Minibinder design against a NarL/FixJ family response regulator

The binder covers a patch of the target where a helix bearing exposed hydrophobic side chains lies beside a short loop and the start of another helix. The target is a DNA-binding response regulator of the NarL/FixJ family from Verrucomicrobiota, possibly one domain of it. All structures and binding effects described here come from prediction, not from laboratory tests.

Target sequence: MKSLSLLLVEDQVMFLDLLQSMLKTIRAIDRVGTACTLGDARDLCVTHDYDLIISDYMLPDGSAHDLIRDVHRLKPDQDFIILSALPVPEGISENGSPRVYWIDKNNTFHSLKDRIDSLFGSRVKGDDLPVSRLTGREREVLQLIGGGFTSKEIAGRLALSVQTIETHRKSIAKKLGMSGAELVSYGTIFFRS

Starting binder sequence: SRAARLAEARQAFEDYVQFVDYLGVDEDFAAFLFDRVANVLDNVSGEIEEDAEDAIADGEEYMEEFVDPEDENIKRVIESFKKLLRFIGRLLAN

Predicted complex (target, then binder):
């Protein structure tokens, strides 16, 4: 399974931490490097390969324009996502390069997730699965649902009431955004391997 | 300057709000935490580090009483809440 290696370039400590926390919700991402300046980012790009560079536009030592230029001279296919507080007109997102994408910092996390999915969707299939939101008990119940067991049978196996199992089914369905019938299909596929 | 540091703290809070919105946790929990951060930022004093720790305790108490502390996104929200408040406390503690 191909995994993703990312570089984050951001000098604001709290924003960097939130970005790292957000990226940890995406299972296809194997490595996340960090740099607080354009110079440090450039140095890392000399010795490492990244599937994606996510950079703030303005950093203490200049703008990301210089980083994009320098990296693209050596790696013309490098994908960049640039975070900017300034509005970027729609249709100008690839500012001199087809591999540079702009995101408004006022809607960072949803936009970033959507862009990563768009760029790497085939490589990140199964990424960001809602099952990571399930408790251990909920995962046990979902696994048994996928095995074809009825709520009564699950209750017997787990020494719980049928009513408790139905409550878990509702919670699982809500967390996964599925109907009860969809849970059977999902559980069969997800846990079969 | 103090004004610049306060602006930095408020920007960090706005970023945190976006992060919590992205995760999609219980709305009453999120609102409680945001209110605690806003109160700390609205009442900056020489005791701000103590005020930040008090706000953290309030958020942890709410979490334990009203939401599922084993939920991974609840854990992510409370972890970042604590980091944010400690950052604010240190940044504005002069």
């Amino acid at each position: 399974m191909k995994s993703l290696s990312l570089l984050l370039v951001e000098d604001q400590v709290m924003f960097l931490d939130l970005l790292q926390s957000m990226l940890k919700t995406i299972r296809a991402i194997d490595r996340v490097g960090t740099a607080c300046t354009l110079g440090d980012a450039r140095d890392l790009c000399v010795t490492h390969d990244y599937d994606l560079i996510i950079s703030d536009y303005m950093l203490p030592d200049g703008s990301a324009h210089d980083l994009i230029r320098d990296v693209h001279r050596l790696k013309p296919d490098q994908d960049f996502i640039i975070l900017s507080a300034l509005p970027v007109p729609e249709g100008i997102s690839e500012n001199g390069s087809p591999r540079v994408y702009w995101i408004d910092k006022n809607n960072t996390f949803h936009s970033l997730k959507d862009r990563i999915d768009s760029l790497f969707g085939s490589r990140v299939k199964g990424d960001d699965l809602p099952v990571s939101r399930l408790t251990g008990r909920e995962r046990e119940v979902l696994q048994l649902i996928g095995g074809g067991f009825t709520s009564k049978e699950i209750a017997g196996r787990l020494a719980l009431s049928v009513q408790t199992i139905e409550t878990h089914r509702k919670s699982i369905a809500k967390k996964l955004g599925m109907s009860g019938a969809e849970l059977v299909s999902y559980g069969t596929i997800f846990f079969r391997s | 300057s103090r004004a610049a540091r306060l602006a930095e703290a408020r920007q960090a809070f706005e970023d945190y709000v976006q992060f919590v919105d992205y995760l999609g946790v219980d709305e009453d929990f999120a609102a409680f935490l945001f209110d605690r951060v806003a109160n700390v930022l609205d009442n900056v004093s020489g005791e701000i580090e103590e005020d930040a720790e008090d706000a953290i305790a309030d958020g942890e108490e709410y979490m334990e009483e009203f939401v599922d502390p084993e939920d991974e996104n609840i854990k992510r929200v409370i972890e970042s809440f604590k980091k944010l408040l400690r950052f604010i406390g240190r940044l504005l503690a002069n």

The 94-residue binder meets this patch mainly through helices 1 and 4. Each step applies its changes to the running best, initially the starting design.

Step 1. In terms of predicted binding, Gln18His/Asp68Glu is a large step backward from the running best. In binder helix 1, Gln18 hydrogen-bonds to the backbone of target Lys105, Asn107 and Thr108 and rests against Asn106 and Phe109. His18 keeps only the Phe109 contact, and the binder shifts. Loop position 68 loses just a faint touch on target Thr135, so the likelier cause is that a rigid ring cannot reproduce the amide's hydrogen bonds.

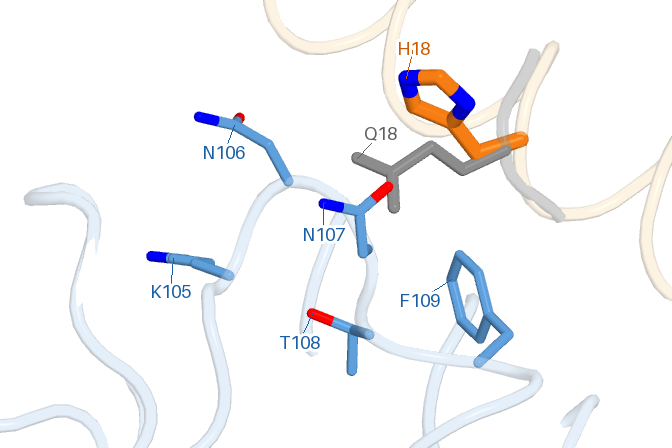
Gln18His beside target Lys105 to Phe109, with the old side chain gray, the new one orange and target residues blue. Dashes in these pictures mark polar contacts in a single prediction; a bond that most other predictions lack is treated as absent in the text.

Step 2. Asn73Phe/Leu84Phe is a large predicted loss for binding. In binder helix 4, Asn73 only grazes target Arg133, while Leu84 sits against target Met14. The variant has no reliably modelled placement. An aromatic ring may be too bulky beside Met14, though the two changes cannot be separated.

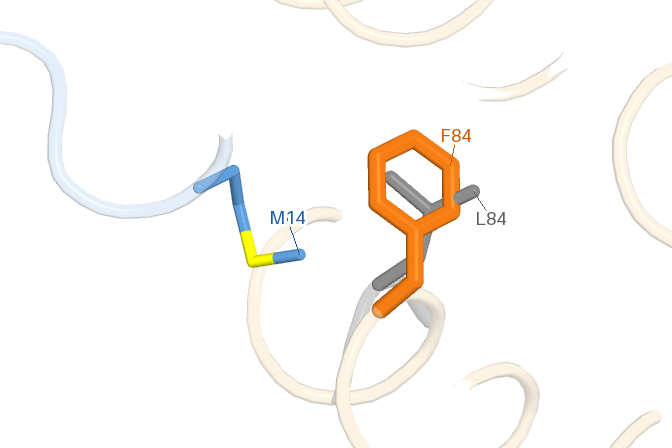
Leu84Phe, overlaid on the earlier pose, beside target Met14.

Step 3. Glu70Asp/Lys83Asn has this predicted consequence for complex formation: a large loss. Binder loop residue Glu70 has no lasting target contact, whereas Lys83 in helix 4 lies along target Asp17 and forms a salt bridge with it. The variant's position is uncertain, plausibly because asparagine lacks lysine's reach and charge.

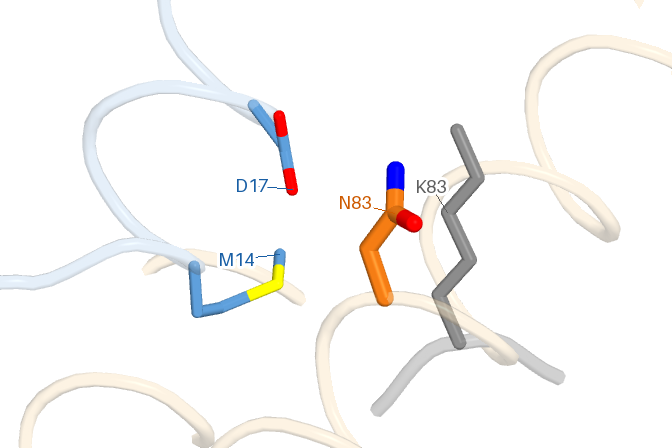
Lys83Asn near target Met14 and Asp17.

Step 4. The Gln18His/Asp21Gln/Arg76Trp variant is set against the running best, and its predicted binding is far inferior. It replaces the binder's backbone-binding Gln18, the Asp21 that hydrogen-bonds to target His110, and the Arg76 that leans on target Thr25. No dependable complex emerges. His18 is shared with step 1, but any of these changes could contribute.

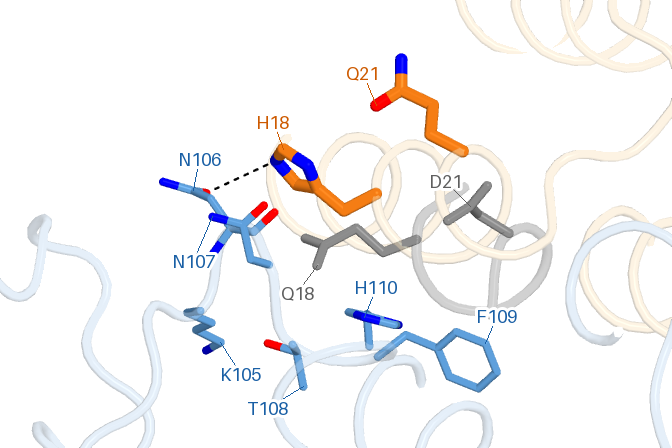
Gln18His/Asp21Gln beside target Lys105 to His110.

Step 5. In terms of predicted binding, Tyr22Phe/Glu49Leu/Phe66His is an improvement over the running best. Binder Phe22, in helix 1, keeps tyrosine's contacts with target Met22, Phe109, His110 and Lys113, and shedding the hydroxyl may suit this largely nonpolar site. In helix 3, position 49 still has no regular target contact, while His66 gains a backbone hydrogen bond with target Thr167. No single change can take the credit, and all three are carried forward.

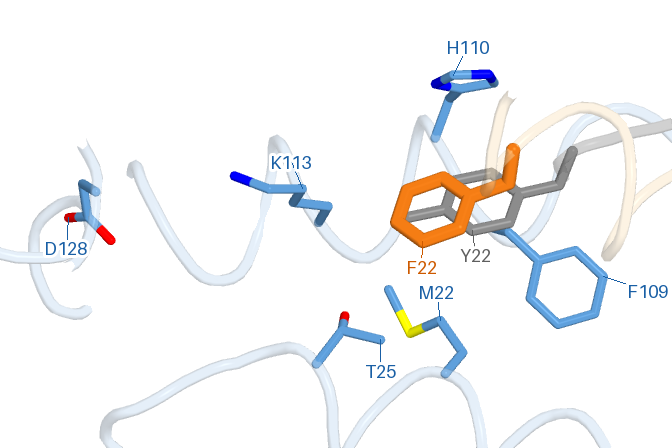
Tyr22Phe among target Met22, Thr25, Phe109, His110, Lys113 and Asp128.

Step 6. Gln18Glu/Val67Leu is a large predicted loss for binding. Binder Gln18 had been bonded to the backbone of target Lys105 and Thr108, and loop residue Val67 touched target Thr167. The variant cannot be placed with confidence. Glutamate has glutamine's shape, but its carboxylate cannot donate hydrogen bonds to backbone carbonyls, which may explain the result.

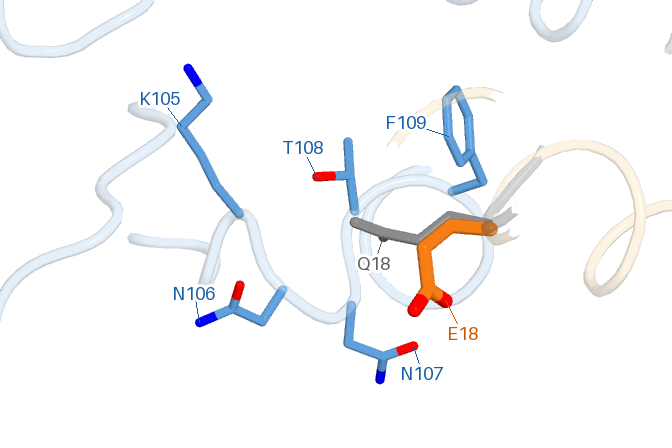
Gln18Glu, overlaid on the earlier pose, beside target Lys105 to Phe109.

Step 7. For complex formation, Phe22Tyr/Leu23Met makes essentially no predicted difference. Binder Tyr22 meets the same target residues as phenylalanine, and Met23 settles against target Thr25, which leucine only brushed. Elsewhere, binder Gly24 gains a backbone hydrogen bond with target Lys174, while binder Asp68 nears the like-charged target Glu138. Small gains and costs may cancel, and the running best stands.

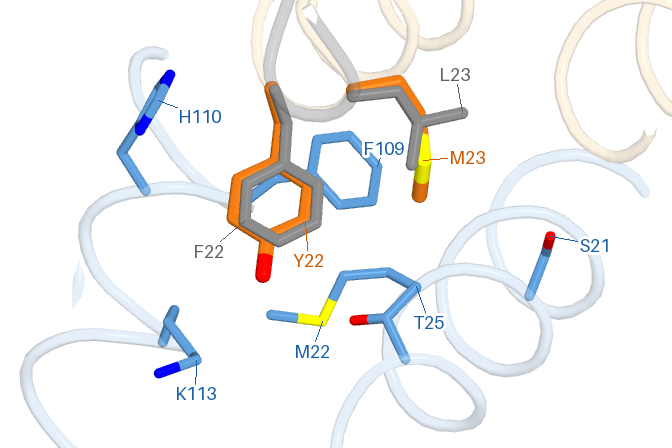
Phe22Tyr/Leu23Met near target Ser21, Met22, Thr25, Phe109, His110 and Lys113.

Step 8. Set against the running best, the Gln18Arg/Phe22Trp variant is far inferior in predicted binding. Binder Arg18 still touches target Asn106 and Phe109, but trades the backbone bonds to Lys105 and Thr108 for a hydrogen bond to Asn106. Trp22 keeps target Met22, Phe109 and His110 but loses Lys113. Both side chains may be too large for their sites.

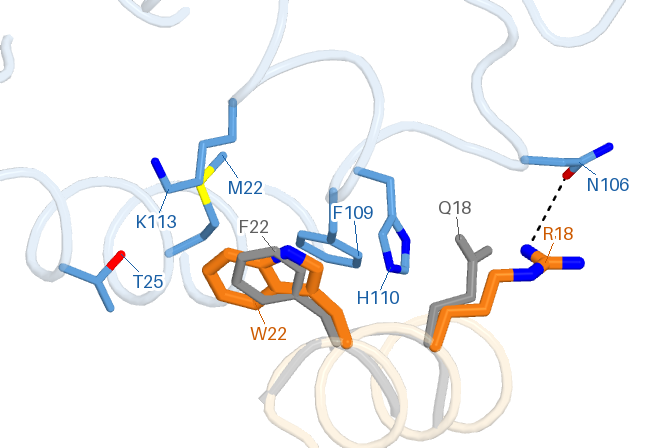
Gln18Arg/Phe22Trp, with the old binder overlaid on the new pose, near target Met22, Thr25, Asn106, Phe109, His110 and Lys113.

Step 9. In terms of predicted binding, Ala12Leu/Gly24Tyr/Leu84Trp is a long step backward. Binder Ala12 and Leu84 both contact target Met14, from helices 1 and 4, while loop residue Gly24 skims target Lys174. The variant finds no convincing placement. As in step 2, added bulk may crowd Met14, and losing glycine could also strain the loop.

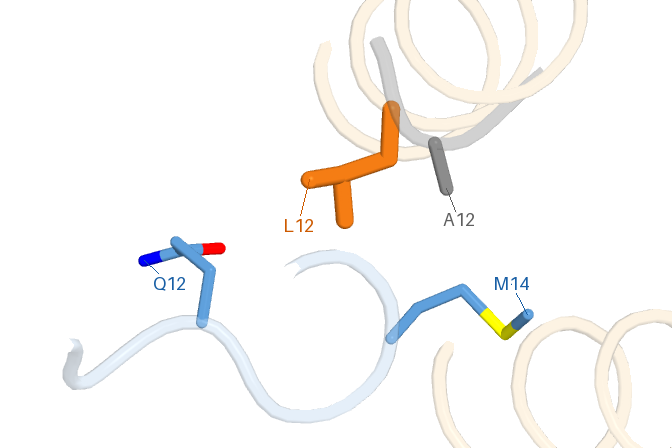
Ala12Leu, overlaid on the earlier pose, near target Gln12 and Met14.

Step 10. Asp15Asn/Tyr16Thr is predicted to be roughly binding-neutral. In binder helix 1, Asn15 lies against target Phe15 as aspartate did, suggesting that the charge is dispensable. The shorter Thr16 hardly reaches target Leu18, which tyrosine covered, and binder Lys83 loses a contact with target Met14. These losses appear tolerable, but neither change is kept.

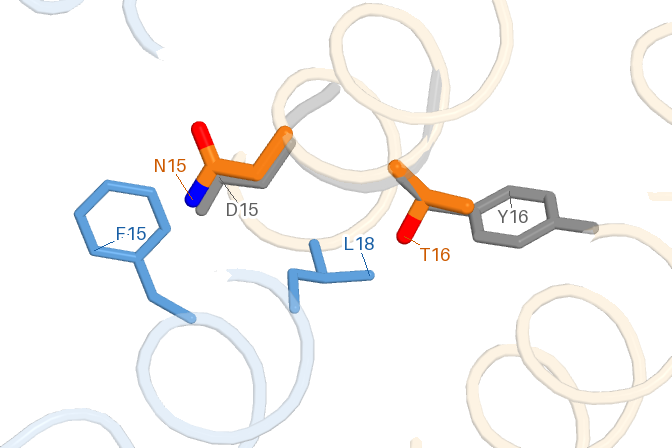
Asp15Asn/Tyr16Thr beside target Phe15 and Leu18.

Step 11. The predicted consequence of Gln18Glu/Phe22Gln/Glu27Tyr for complex formation is a large loss. Binder Glu27, in helix 2, had no consistent target contact. The other changes remove the backbone-binding amide and replace the ring beside target Met22 and Phe109 with a polar group. Either could explain why the modelled complex is unreliable.

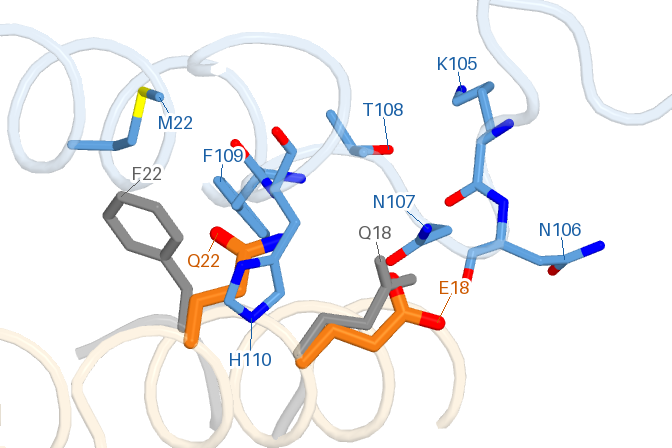
Gln18Glu/Phe22Gln, overlaid on the earlier pose, near target Met22 and Lys105 to His110.

Step 12. The Glu8Asp/Phe19Tyr/Glu65Gln variant, compared with the running best, shows far inferior predicted binding. Binder Glu8 and Glu65 merely graze target Gln12 and Thr164, but Phe19 nestles among target Leu18, Ser21, Met22 and Phe109. The variant has no trustworthy placement. Burying a hydroxyl in that mostly hydrophobic site is the likeliest cost.

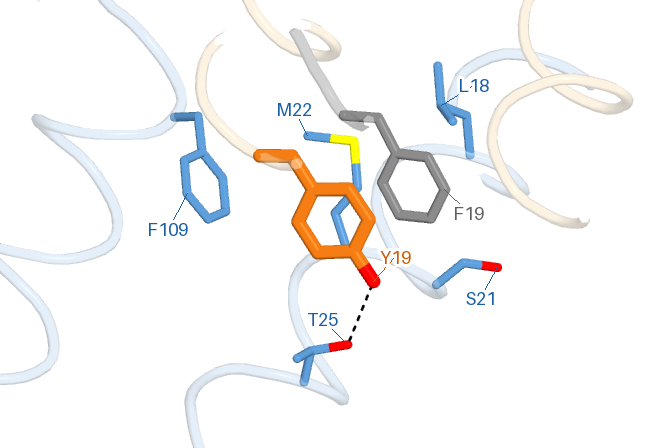
Phe19Tyr among target Leu18, Ser21, Met22, Thr25 and Phe109.

Step 13. In terms of predicted binding, Gln18Asp/Phe22Tyr falls far behind the running best. How this variant docks is unresolved. Binder Tyr22 fitted against target Met22 and Phe109 in step 7, so suspicion falls on Asp18, which is shorter than glutamine and has no side-chain donor for the target backbone.

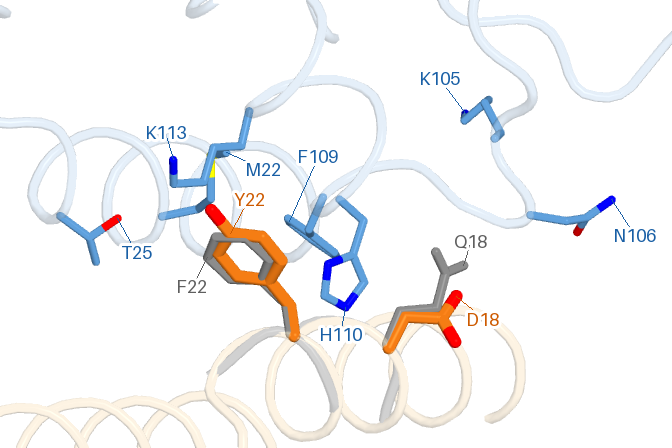
Gln18Asp/Phe22Tyr, overlaid on the earlier pose, near target Met22, Thr25, Lys105, Asn106, Phe109, His110 and Lys113.

Step 14. Glu8Asn/Asp71Gln/Glu72Asn is a large predicted loss for binding. Binder loop residue Asp71 had touched target Thr135 and formed a salt bridge with Lys175, despite lying near Glu138. Glu8 had grazed target Gln12, and Glu72 had no stable contact. None of the replacements holds onto the target, and the binder shifts, perhaps through losing the salt bridge.

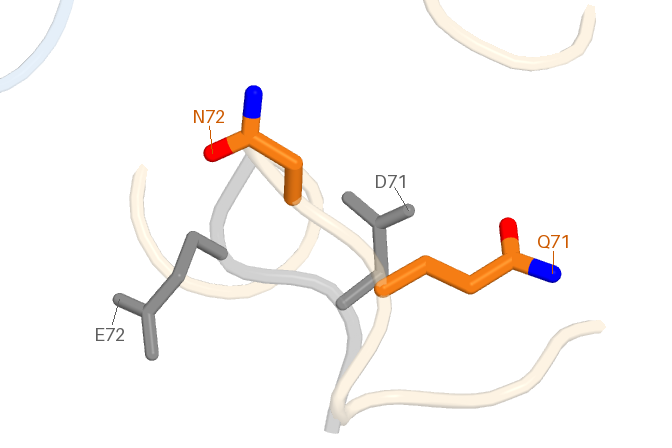
Asp71Gln/Glu72Asn, with the old binder overlaid on the new pose and no target residue near enough to draw.

Step 15. For complex formation, Leu23Met/Ser80Met brings a predicted gain. Binder Met23 again reaches target Thr25. In helix 4, Ser80 only skimmed target Met14, Asp17, Leu18 and Ser21, whereas Met80 lies firmly against Asp17, Leu18 and Ser21. Its long, flexible side chain probably fills a gap, although it is not tested alone. Both changes are kept.

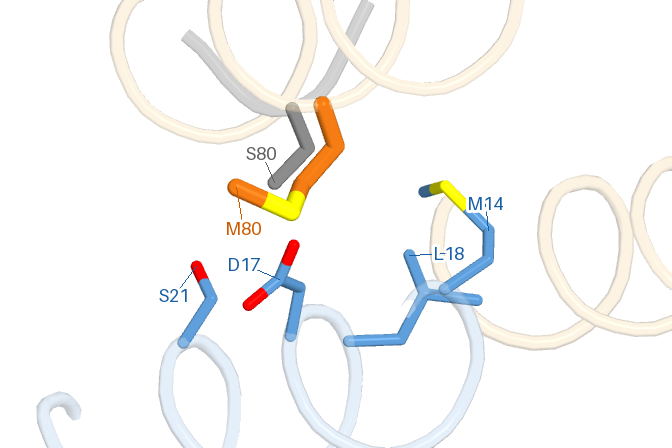
Ser80Met beside target Met14, Asp17, Leu18 and Ser21.

The overall best design carries Tyr22Phe/Leu23Met/Glu49Leu/Phe66His/Ser80Met. Its interface is modelled with confidence, and its predicted binding is far better than the starting design's.

Final binder sequence: SRAARLAEARQAFEDYVQFVDFMGVDEDFAAFLFDRVANVLDNVSGEILEDAEDAIADGEEYMEEHVDPEDENIKRVIEMFKKLLRFIGRLLAN

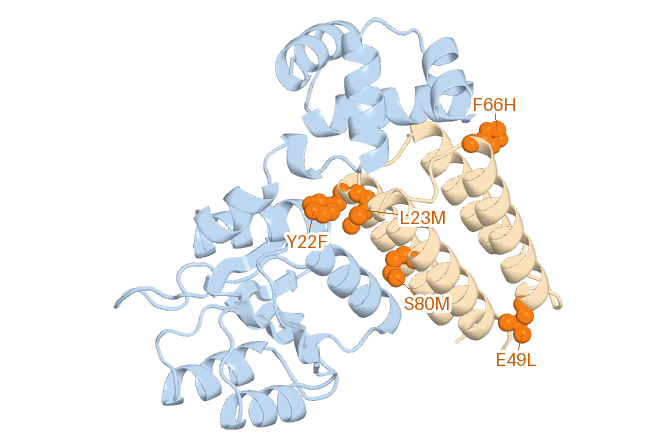
The final complex, with the target pale blue, the binder pale orange and side chains that differ from the start as orange spheres.

Against this target, the predictions favor glutamine at binder position 18, bonded to the backbone of target Lys105, Asn107 and Thr108. Every variant with histidine, glutamate, aspartate or arginine there fares much worse, though each carries other changes too. The favored hydrophobic center is binder Phe19 and Phe22 against target Met22 and Phe109, with tyrosine tolerated at 22. Methionines at binder positions 23 and 80 extend the packing along the target helix from Asp17 to Thr25.

Around target Met14, the predictions favor keeping binder Ala12, Leu84 and Phe87, with Lys83 reaching target Asp17. Binder Asp21 beside target His110 and Arg76 beside target Thr25 also remain, while positions 15 and 16 appear more forgiving. On the evidence of combined changes, they disfavor added bulk at binder positions 12 and 84, a hydroxyl at 19, tryptophan or glutamine at 22, a short neutral residue at 83, and loss of the charge at 71.